# Interface mutations in a minibinder against a bacterial ASCH domain-containing protein

A phenylalanine projecting from a helix, with hydrophobic neighbors and a rim of charged residues, marks the site considered here. The target is a bacterial ASCH domain-containing protein, possibly a single domain of it, and the binder is a helical minibinder of 83 residues. All structures and effects come from computational prediction rather than measurement, and real binding may differ.

Target sequence: MMKFSKEYSKLTKKRFTTIRKNTRRYKPESIYDIITPKQKFRARIISREYITKKDITDFIALYDADCFYKRELIELLEKWYGEHFDDFVLITLERIDE

Starting binder sequence: SKKKREKEKQKMLKEITAILKSGETSLAIILWIKIEAFLDKFPKNLRELERVIEETLKETGNKDIFDALRKAKEILDEEEKRQ

Predicted starting complex, target first:
Amino acid sequence: MMKFSKEYSKLTKKRFTTIRKNTRRYKPESIYDIITPKQKFRARIISREYITKKDITDFIALYDADCFYKRELIELLEKWYGEHFDDFVLITLERIDE
Amino acid sequence: SKKKREKEKQKMLKEITAILKSGETSLAIILWIKIEAFLDKFPKNLRELERVIEETLKETGNKDIFDALRKAKEILDEEEKRQ
């Protein structure tokens, strides 16, 4: 199960990303229930890449989190995981139709 | 077919970078459409696309087209919601 706290624009797309804490979860080909305030659907992980805050650009912030600047996304990650935590994964998911 | 797929990827990246290099903000909607088309076809290559965009913007200093790109995304996302 992956929960999203708001209806990010990416969640209407066939494919979308999320940045999560680097754990042993989120293996490629795994299927997850996606829970948003308005939707519940299933998605398959098609890729998983190690990423640090240094790797975050304005483009990733826009695409992944509807953020205007990378600083905004970095601050959210620091709020959620602490200022010194820097061990993330960029997960790409594909929505399963039906 | 692996060789053909790689050529197609490079062609799409060139089209995206050409618009970024032009700095033509009137092309921002087309730019976002091409970005989405790239990720639809090459979903595992988000990081490659992102590096190409970042490098191109650094080299050119064309900040205005990225601001226009943000607005284009908002317009297209709103259009999709009305579907």

In the starting model, binder helices 2, 3 and 4 surround the phenylalanine, target F59, and reach the nearby I60, L62 and Y63. Helix 3 also meets the target strands at E49 and L90, while helix 4 runs past target D58, D66 and F68.

Mutations always refer to the binder. Each mutant is made from, and compared with, the template, meaning the best design up to that point.

## The region around target F59 and D58

The first mutant, E36G+L46K, replaces a helix 2 glutamate that forms a salt bridge with target K13 and a helix 3 leucine that rests against target F59 and Y63. The pair produces much weaker predicted binding, and the binder can no longer be placed reliably on the target. A charge among aromatic rings is probably costly, and glycine may loosen helix 2, but the two effects cannot be separated.

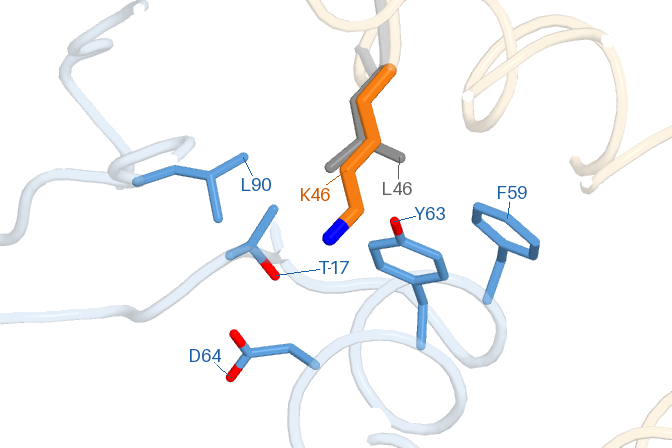
L46K is shown with the mutant laid onto the template's pose, the old side chain in gray, the new one in orange, and target T17, F59, Y63, D64 and L90 in blue. Each close-up shows one of several predicted models, with close polar atoms joined by dashes; the description keeps to bonds found in a majority of the models.

R70E+E80D alters helix 4. Binder R70 pairs with target D58, lies against L62, F68 and Y69, and hydrogen bonds to the F68 backbone, while binder E80 pairs with target K13. The combination is predicted to be unfavorable for binding. D80 preserves its salt bridge, but E70 retains only the packing with target L62 and F68. Charge reversal near target D58 is a plausible cause, though it is not tested alone.

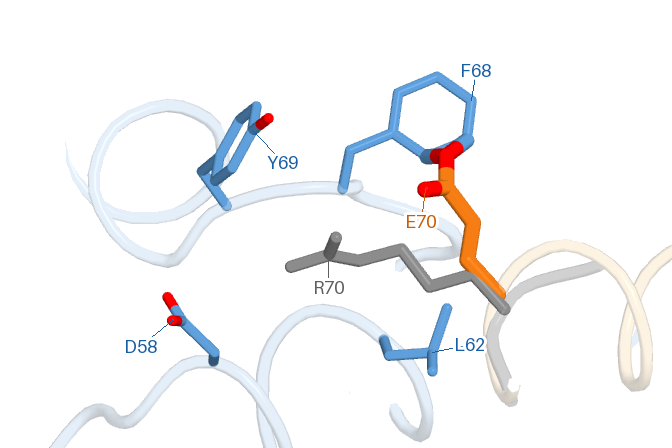
R70E is shown with target D58, L62, F68 and Y69.

I53F enlarges a helix 3 residue that touches target F59. Predicted affinity for this mutant goes down. The new ring still meets target F59, so the contacts do not explain the loss.

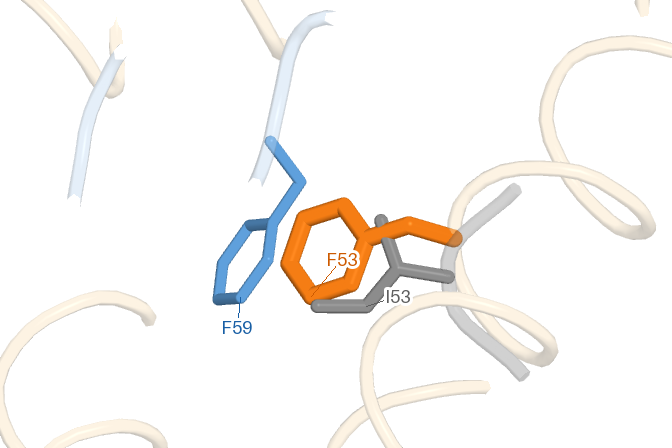
I53F is shown beside target F59.

F66N substitutes a small amide for the helix 4 ring that lies against target D58 and F59. The result is weaker predicted binding. No dependable arrangement of the complex emerges, which suggests that the ring provides nonpolar cover for target F59 that asparagine cannot supply.

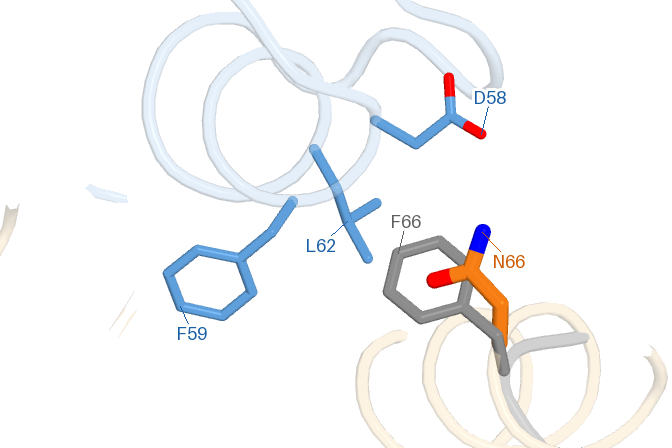
F66N is shown with target D58, F59 and L62.

## The target strands and the margins of binder helix 4

R47L replaces a helix 3 arginine that lies against target E49 and L90 and forms salt bridges with target E49 and D55. The mutation is predicted to be strongly favorable for binding. Leucine gives up the salt bridges but keeps the packing, and neighboring binder L46 now also reaches target T17, I60 and L90. Farther away, binder D77 loses contact with target S9. A compact hydrophobic side chain probably lets this end of helix 3 sit more snugly, outweighing the lost ion pairs. The mutant becomes the template.

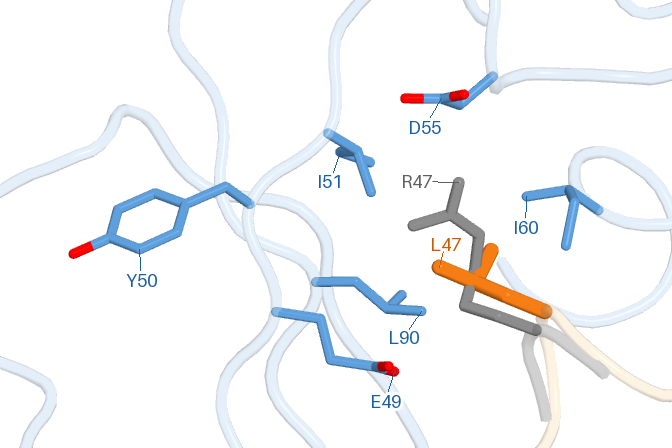
R47L is shown with target E49, Y50, I51, D55, I60 and L90.

K63E reverses the charge of a helix 4 residue that has no persistent contact with the target. Predicted affinity goes up. The glutamate finds no lasting partner either, so direct contacts offer no explanation, although longer-range electrostatics or helix stability might contribute. K63E is carried forward with R47L.

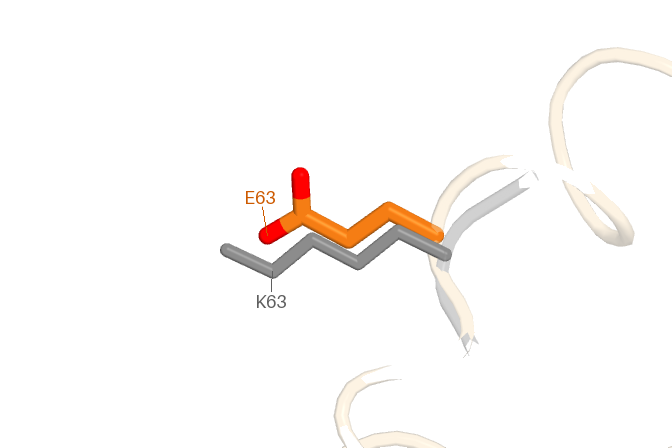
K63E is shown with no target residue near enough to be drawn.

E74I places a hydrophobic residue where a helix 4 glutamate leans on target F68. Modelled binding is essentially unaltered. Isoleucine touches the same ring, and binder L47 adds a contact with target I51. Extra hydrophobicity seems to offer little at this position, and the template keeps E74.

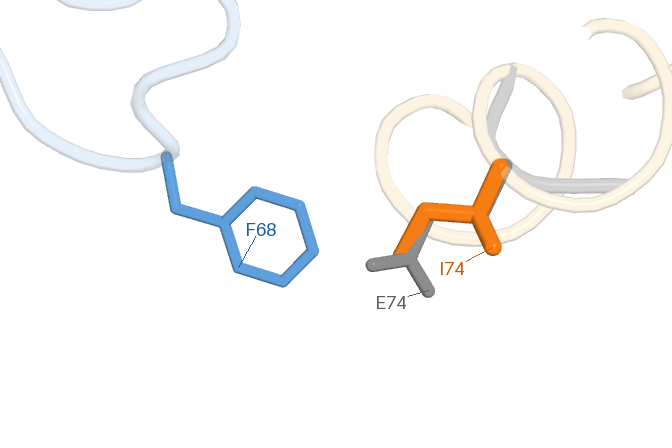
E74I is shown beside target F68.

L47S exchanges the leucine that contacts target E49 and L90 for a small polar residue. This is predicted to be highly unfavorable for binding. Serine hydrogen bonds to target E49, but the packing disappears and binder L46 loses target I60. As with arginine, a polar interaction here appears to be a poor substitute for a well-fitted nonpolar side chain.

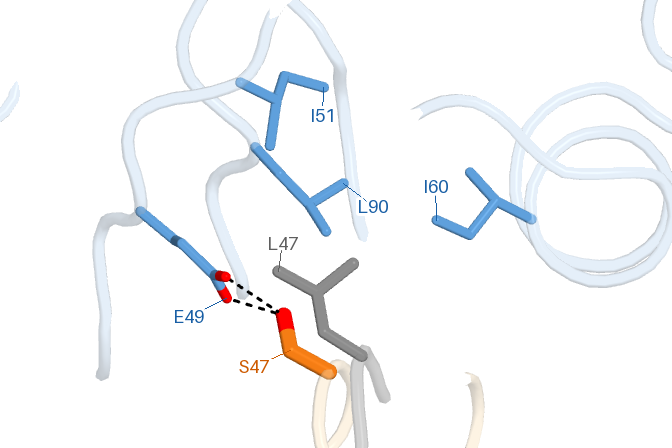
L47S is shown with target E49, I51, I60 and L90.

## The charged rim

D77R+E80A changes the far end of helix 4. In the template, D77 hydrogen bonds to target S9 and sits near the like charge of target D66, while E80 engages target T12 and K13. Computed affinity falls. R77 pairs with target D66, touches S9 and hydrogen bonds to the E7 backbone, but A80 makes no stable contact, and the salt bridge from binder D40 to target R15 is lost. The losses may outweigh the improved charge pairing, with neither mutation singled out.

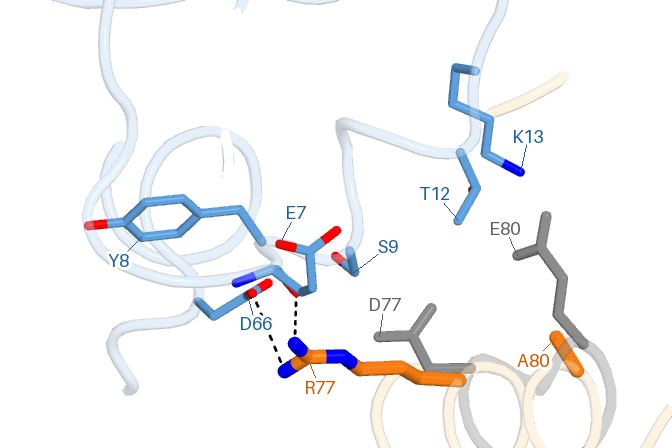
D77R+E80A is shown with target E7, Y8, S9, T12, K13 and D66.

R70Y puts an aromatic ring in place of the arginine that spans target D58, L62, F68 and Y69. It produces far weaker predicted binding. Tyrosine still meets target L62 and F68, but it lacks the D58 salt bridge, the Y69 contact and the hydrogen bond to the F68 backbone. Binder D67 gains a contact with target F68. Arginine's combination of reach, charge and hydrogen bond donors probably suits this loop better than a rigid ring does.

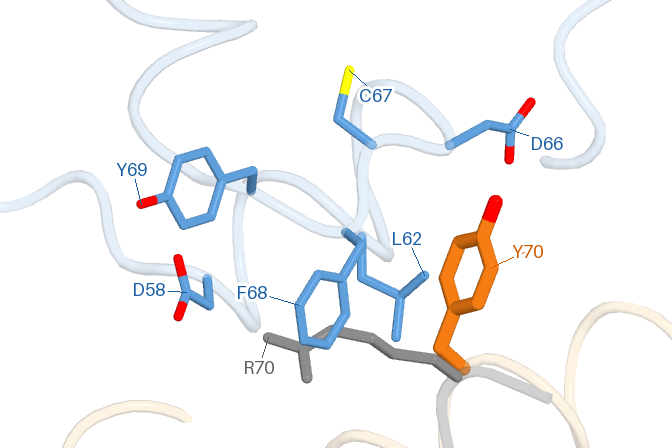
R70Y is shown with target D58, L62, D66, C67, F68 and Y69.

D40G+E50K replaces two acidic residues. Binder D40 holds target R15 through a salt bridge and a backbone hydrogen bond, and binder E50 hydrogen bonds to target T57 while lying against T57, F59 and I60. The pair is expected to be very unfavorable for binding. The binder's placement becomes uncertain, so new contacts cannot be assigned. Glycine may fray the end of helix 2, lysine may fit poorly beside target I60, or both.

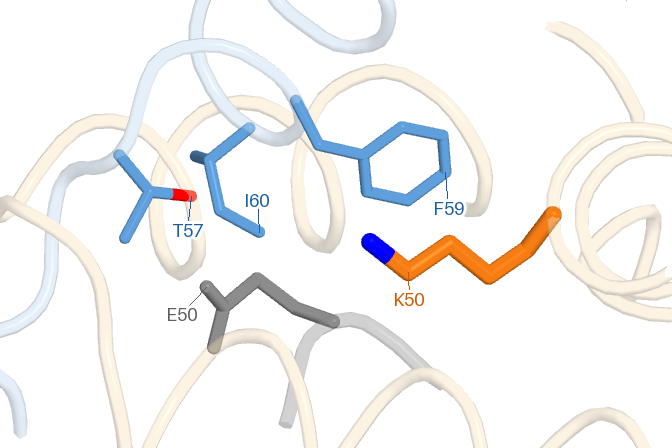
E50K is shown on the template's pose with target T57, F59 and I60.

R70K+D77R keeps a positive charge where R70 meets target D58, L62, F68 and Y69, and adds another where D77 adjoins target S9 and D66. Predicted affinity declines. K70 retains target L62 and F68, including the backbone hydrogen bond, but loses D58 and Y69. R77 again pairs with target D66. Lysine may be an incomplete stand-in for arginine, but both mutants carrying D77R fare worse, so that mutation may also contribute.

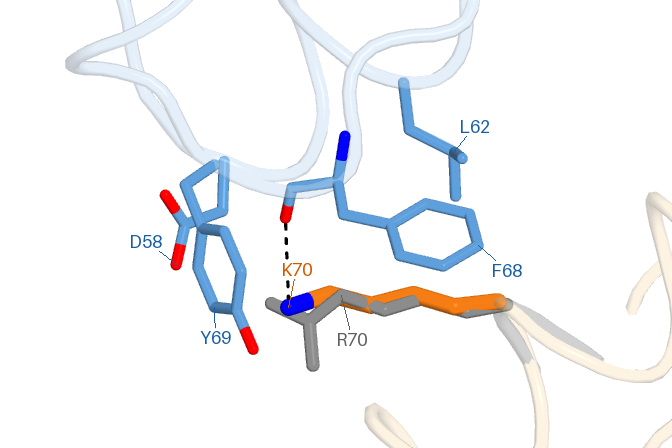
R70K is shown with target D58, L62, F68 and Y69.

## Binder helices 2 and 3 over the hydrophobic patch

L39P+L47R replaces the helix 2 leucine that touches target Y63 and restores arginine where L47 meets target E49 and L90. Much weaker predicted binding results, and the complex has no well-defined geometry. The earlier comparison at position 47 already favors leucine, and proline probably adds to the cost by distorting helix 2.

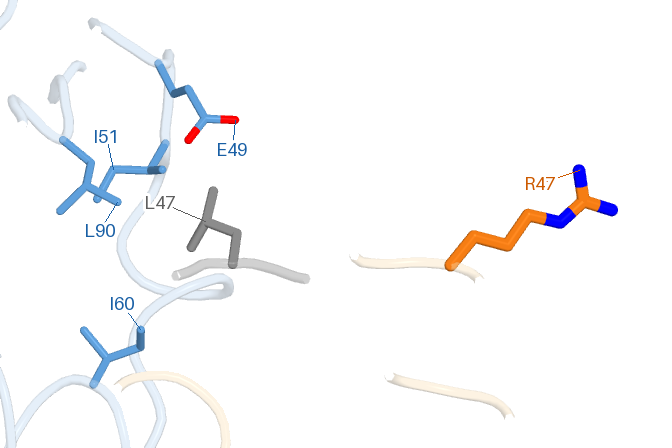
L47R is shown on the template's pose with target E49, I51, I60 and L90.

E36Q+E50G neutralizes the glutamate paired with target K13 and removes the side chain that contacts target T57, F59 and I60. The combination is roughly neutral for predicted binding, and the template is unchanged. Q36 only grazes target K13 and Y63, as G50 does target T57 and F59. Binder L47 gains target I51 and binder E54 pairs with target K70, while the salt bridges from binder D40 and R70 to target R15 and D58 lapse. Either these polar contacts are dispensable or the gains offset their loss.

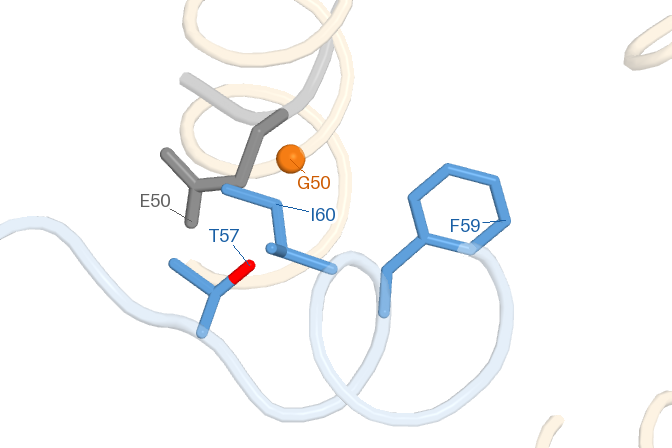
E50G is shown with target T57, F59 and I60.

E24D+E50A shortens a loop residue that has no regular target contact and trims the glutamate at target T57, F59 and I60 to alanine. Predicted affinity rises. D24 remains unengaged, while A50 rests on target I60, which binder L46 no longer touches. Binder W32 gains target F59, and binder L47 gains target I51. A small, helix-favoring residue plausibly lets the surfaces settle together, although a contribution from E24D cannot be excluded. Both mutations enter the template.

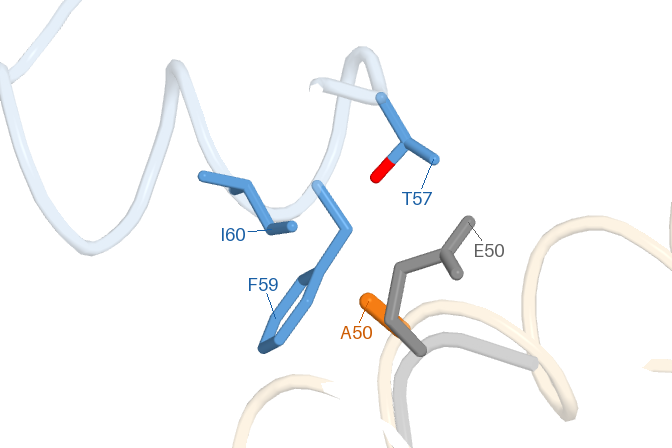
E50A is shown with target T57, F59 and I60.

I35K+E36K introduces adjacent lysines in helix 2, where I35 contacts target F59 and E36 pairs with target K13. The outcome is markedly weaker modelled binding. K35 still touches target F59, but K36 has no lasting partner, and target K13 pairs with binder D77. Binder W32 loses target Y63, binder K44 loses target I46, and the salt bridge to target R15 breaks. Charge beside the central ring and repulsion from target K13 are both likely penalties.

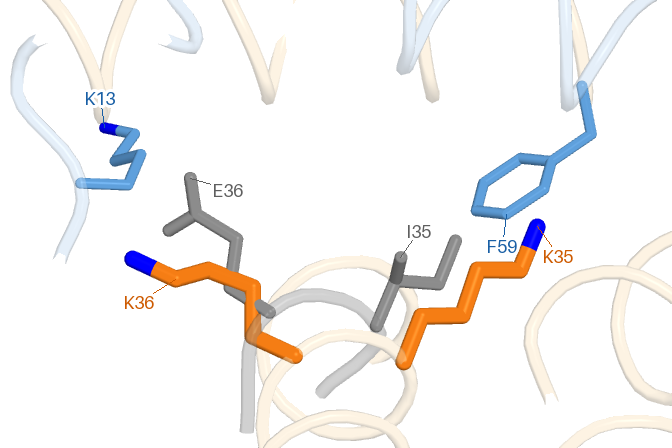
I35K+E36K is shown with target K13 and F59.

A50Y+F66K enlarges the alanine on target I60 and puts lysine in place of the ring against target D58 and F59. This is computed to be strongly unfavorable for binding. Y50 reaches target F59, I60 and Y63, while K66 pairs with target D58 but leaves F59. Binder W32, K44 and L46 lose target Y63, I46 and F59, respectively. Tyrosine may crowd its neighbors, and F66N suggests that removing the ring is costly in itself.

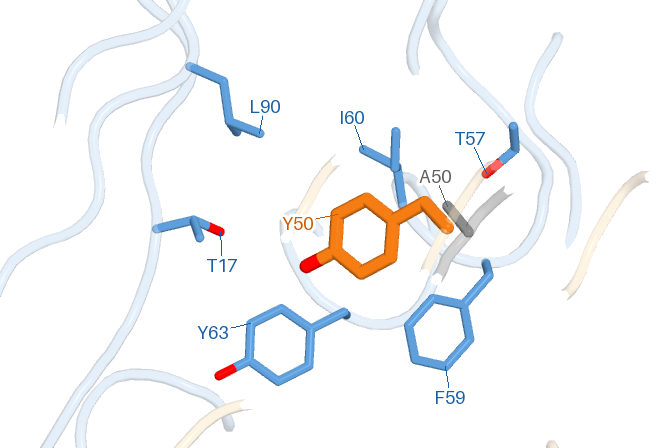
A50Y is shown with target T17, T57, F59, I60, Y63 and L90.

W32Y+L47F changes the tryptophan lying on target F59 and Y63 and the leucine lying on target E49, I51 and L90. Predicted affinity drops sharply. Y32 merely brushes target K13, and F47 shifts to target I51, D55 and I60. Binder R70 loses its salt bridge with target D58, and binder E74 leaves target F68. Side-chain shape appears to matter as well as hydrophobicity, though the loss cannot be assigned to either mutation.

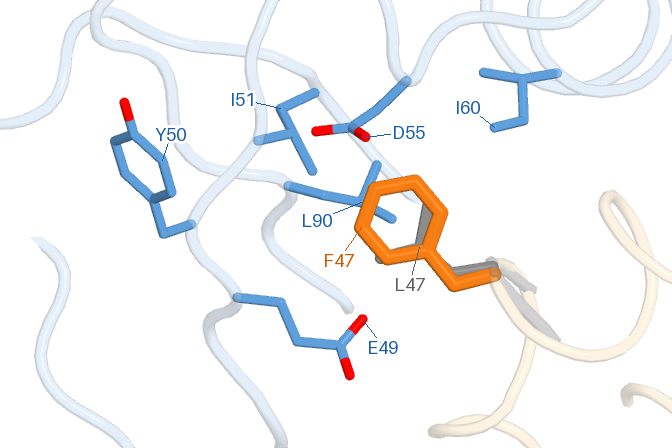
L47F is shown with target E49, Y50, I51, D55, I60 and L90.

## The interface as a whole

The best design in the series is E24D+R47L+E50A+K63E. It has a confidently modelled interface and much stronger predicted binding than the starting design.

Final binder sequence: SKKKREKEKQKMLKEITAILKSGDTSLAIILWIKIEAFLDKFPKNLLELARVIEETLKETGNEDIFDALRKAKEILDEEEKRQ

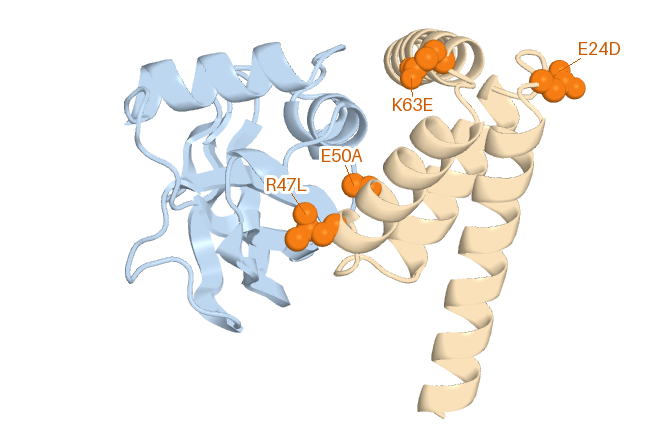
The final complex is shown with the target in pale blue, the binder in pale orange, and the side chains that differ from the start as orange spheres.

The predictions favor a closely fitted hydrophobic surface around target F59 and Y63, supplied by binder W32, I35, L39, L46, L49, I53 and F66. Single mutations support phenylalanine at 66 and isoleucine at 53, whereas the other positions rest on paired mutations or on contacts alone. Position 47 is best served by leucine against target E49, I51 and L90. Position 50 appears to suit a small residue such as alanine against target I60.

At the rim, the predictions favor arginine at binder position 70, where it both packs against the target's F68 loop and hydrogen bonds to it. They also prefer glutamate to lysine at position 63, away from direct contact. They disfavor designs that put charged or polar residues into the hydrophobic center, bulky rings at 47, 50 or 53, or proline within helix 2. Trading fitted packing for a salt bridge or hydrogen bond is also best avoided, since several mutants gain such a bond and still lose predicted affinity.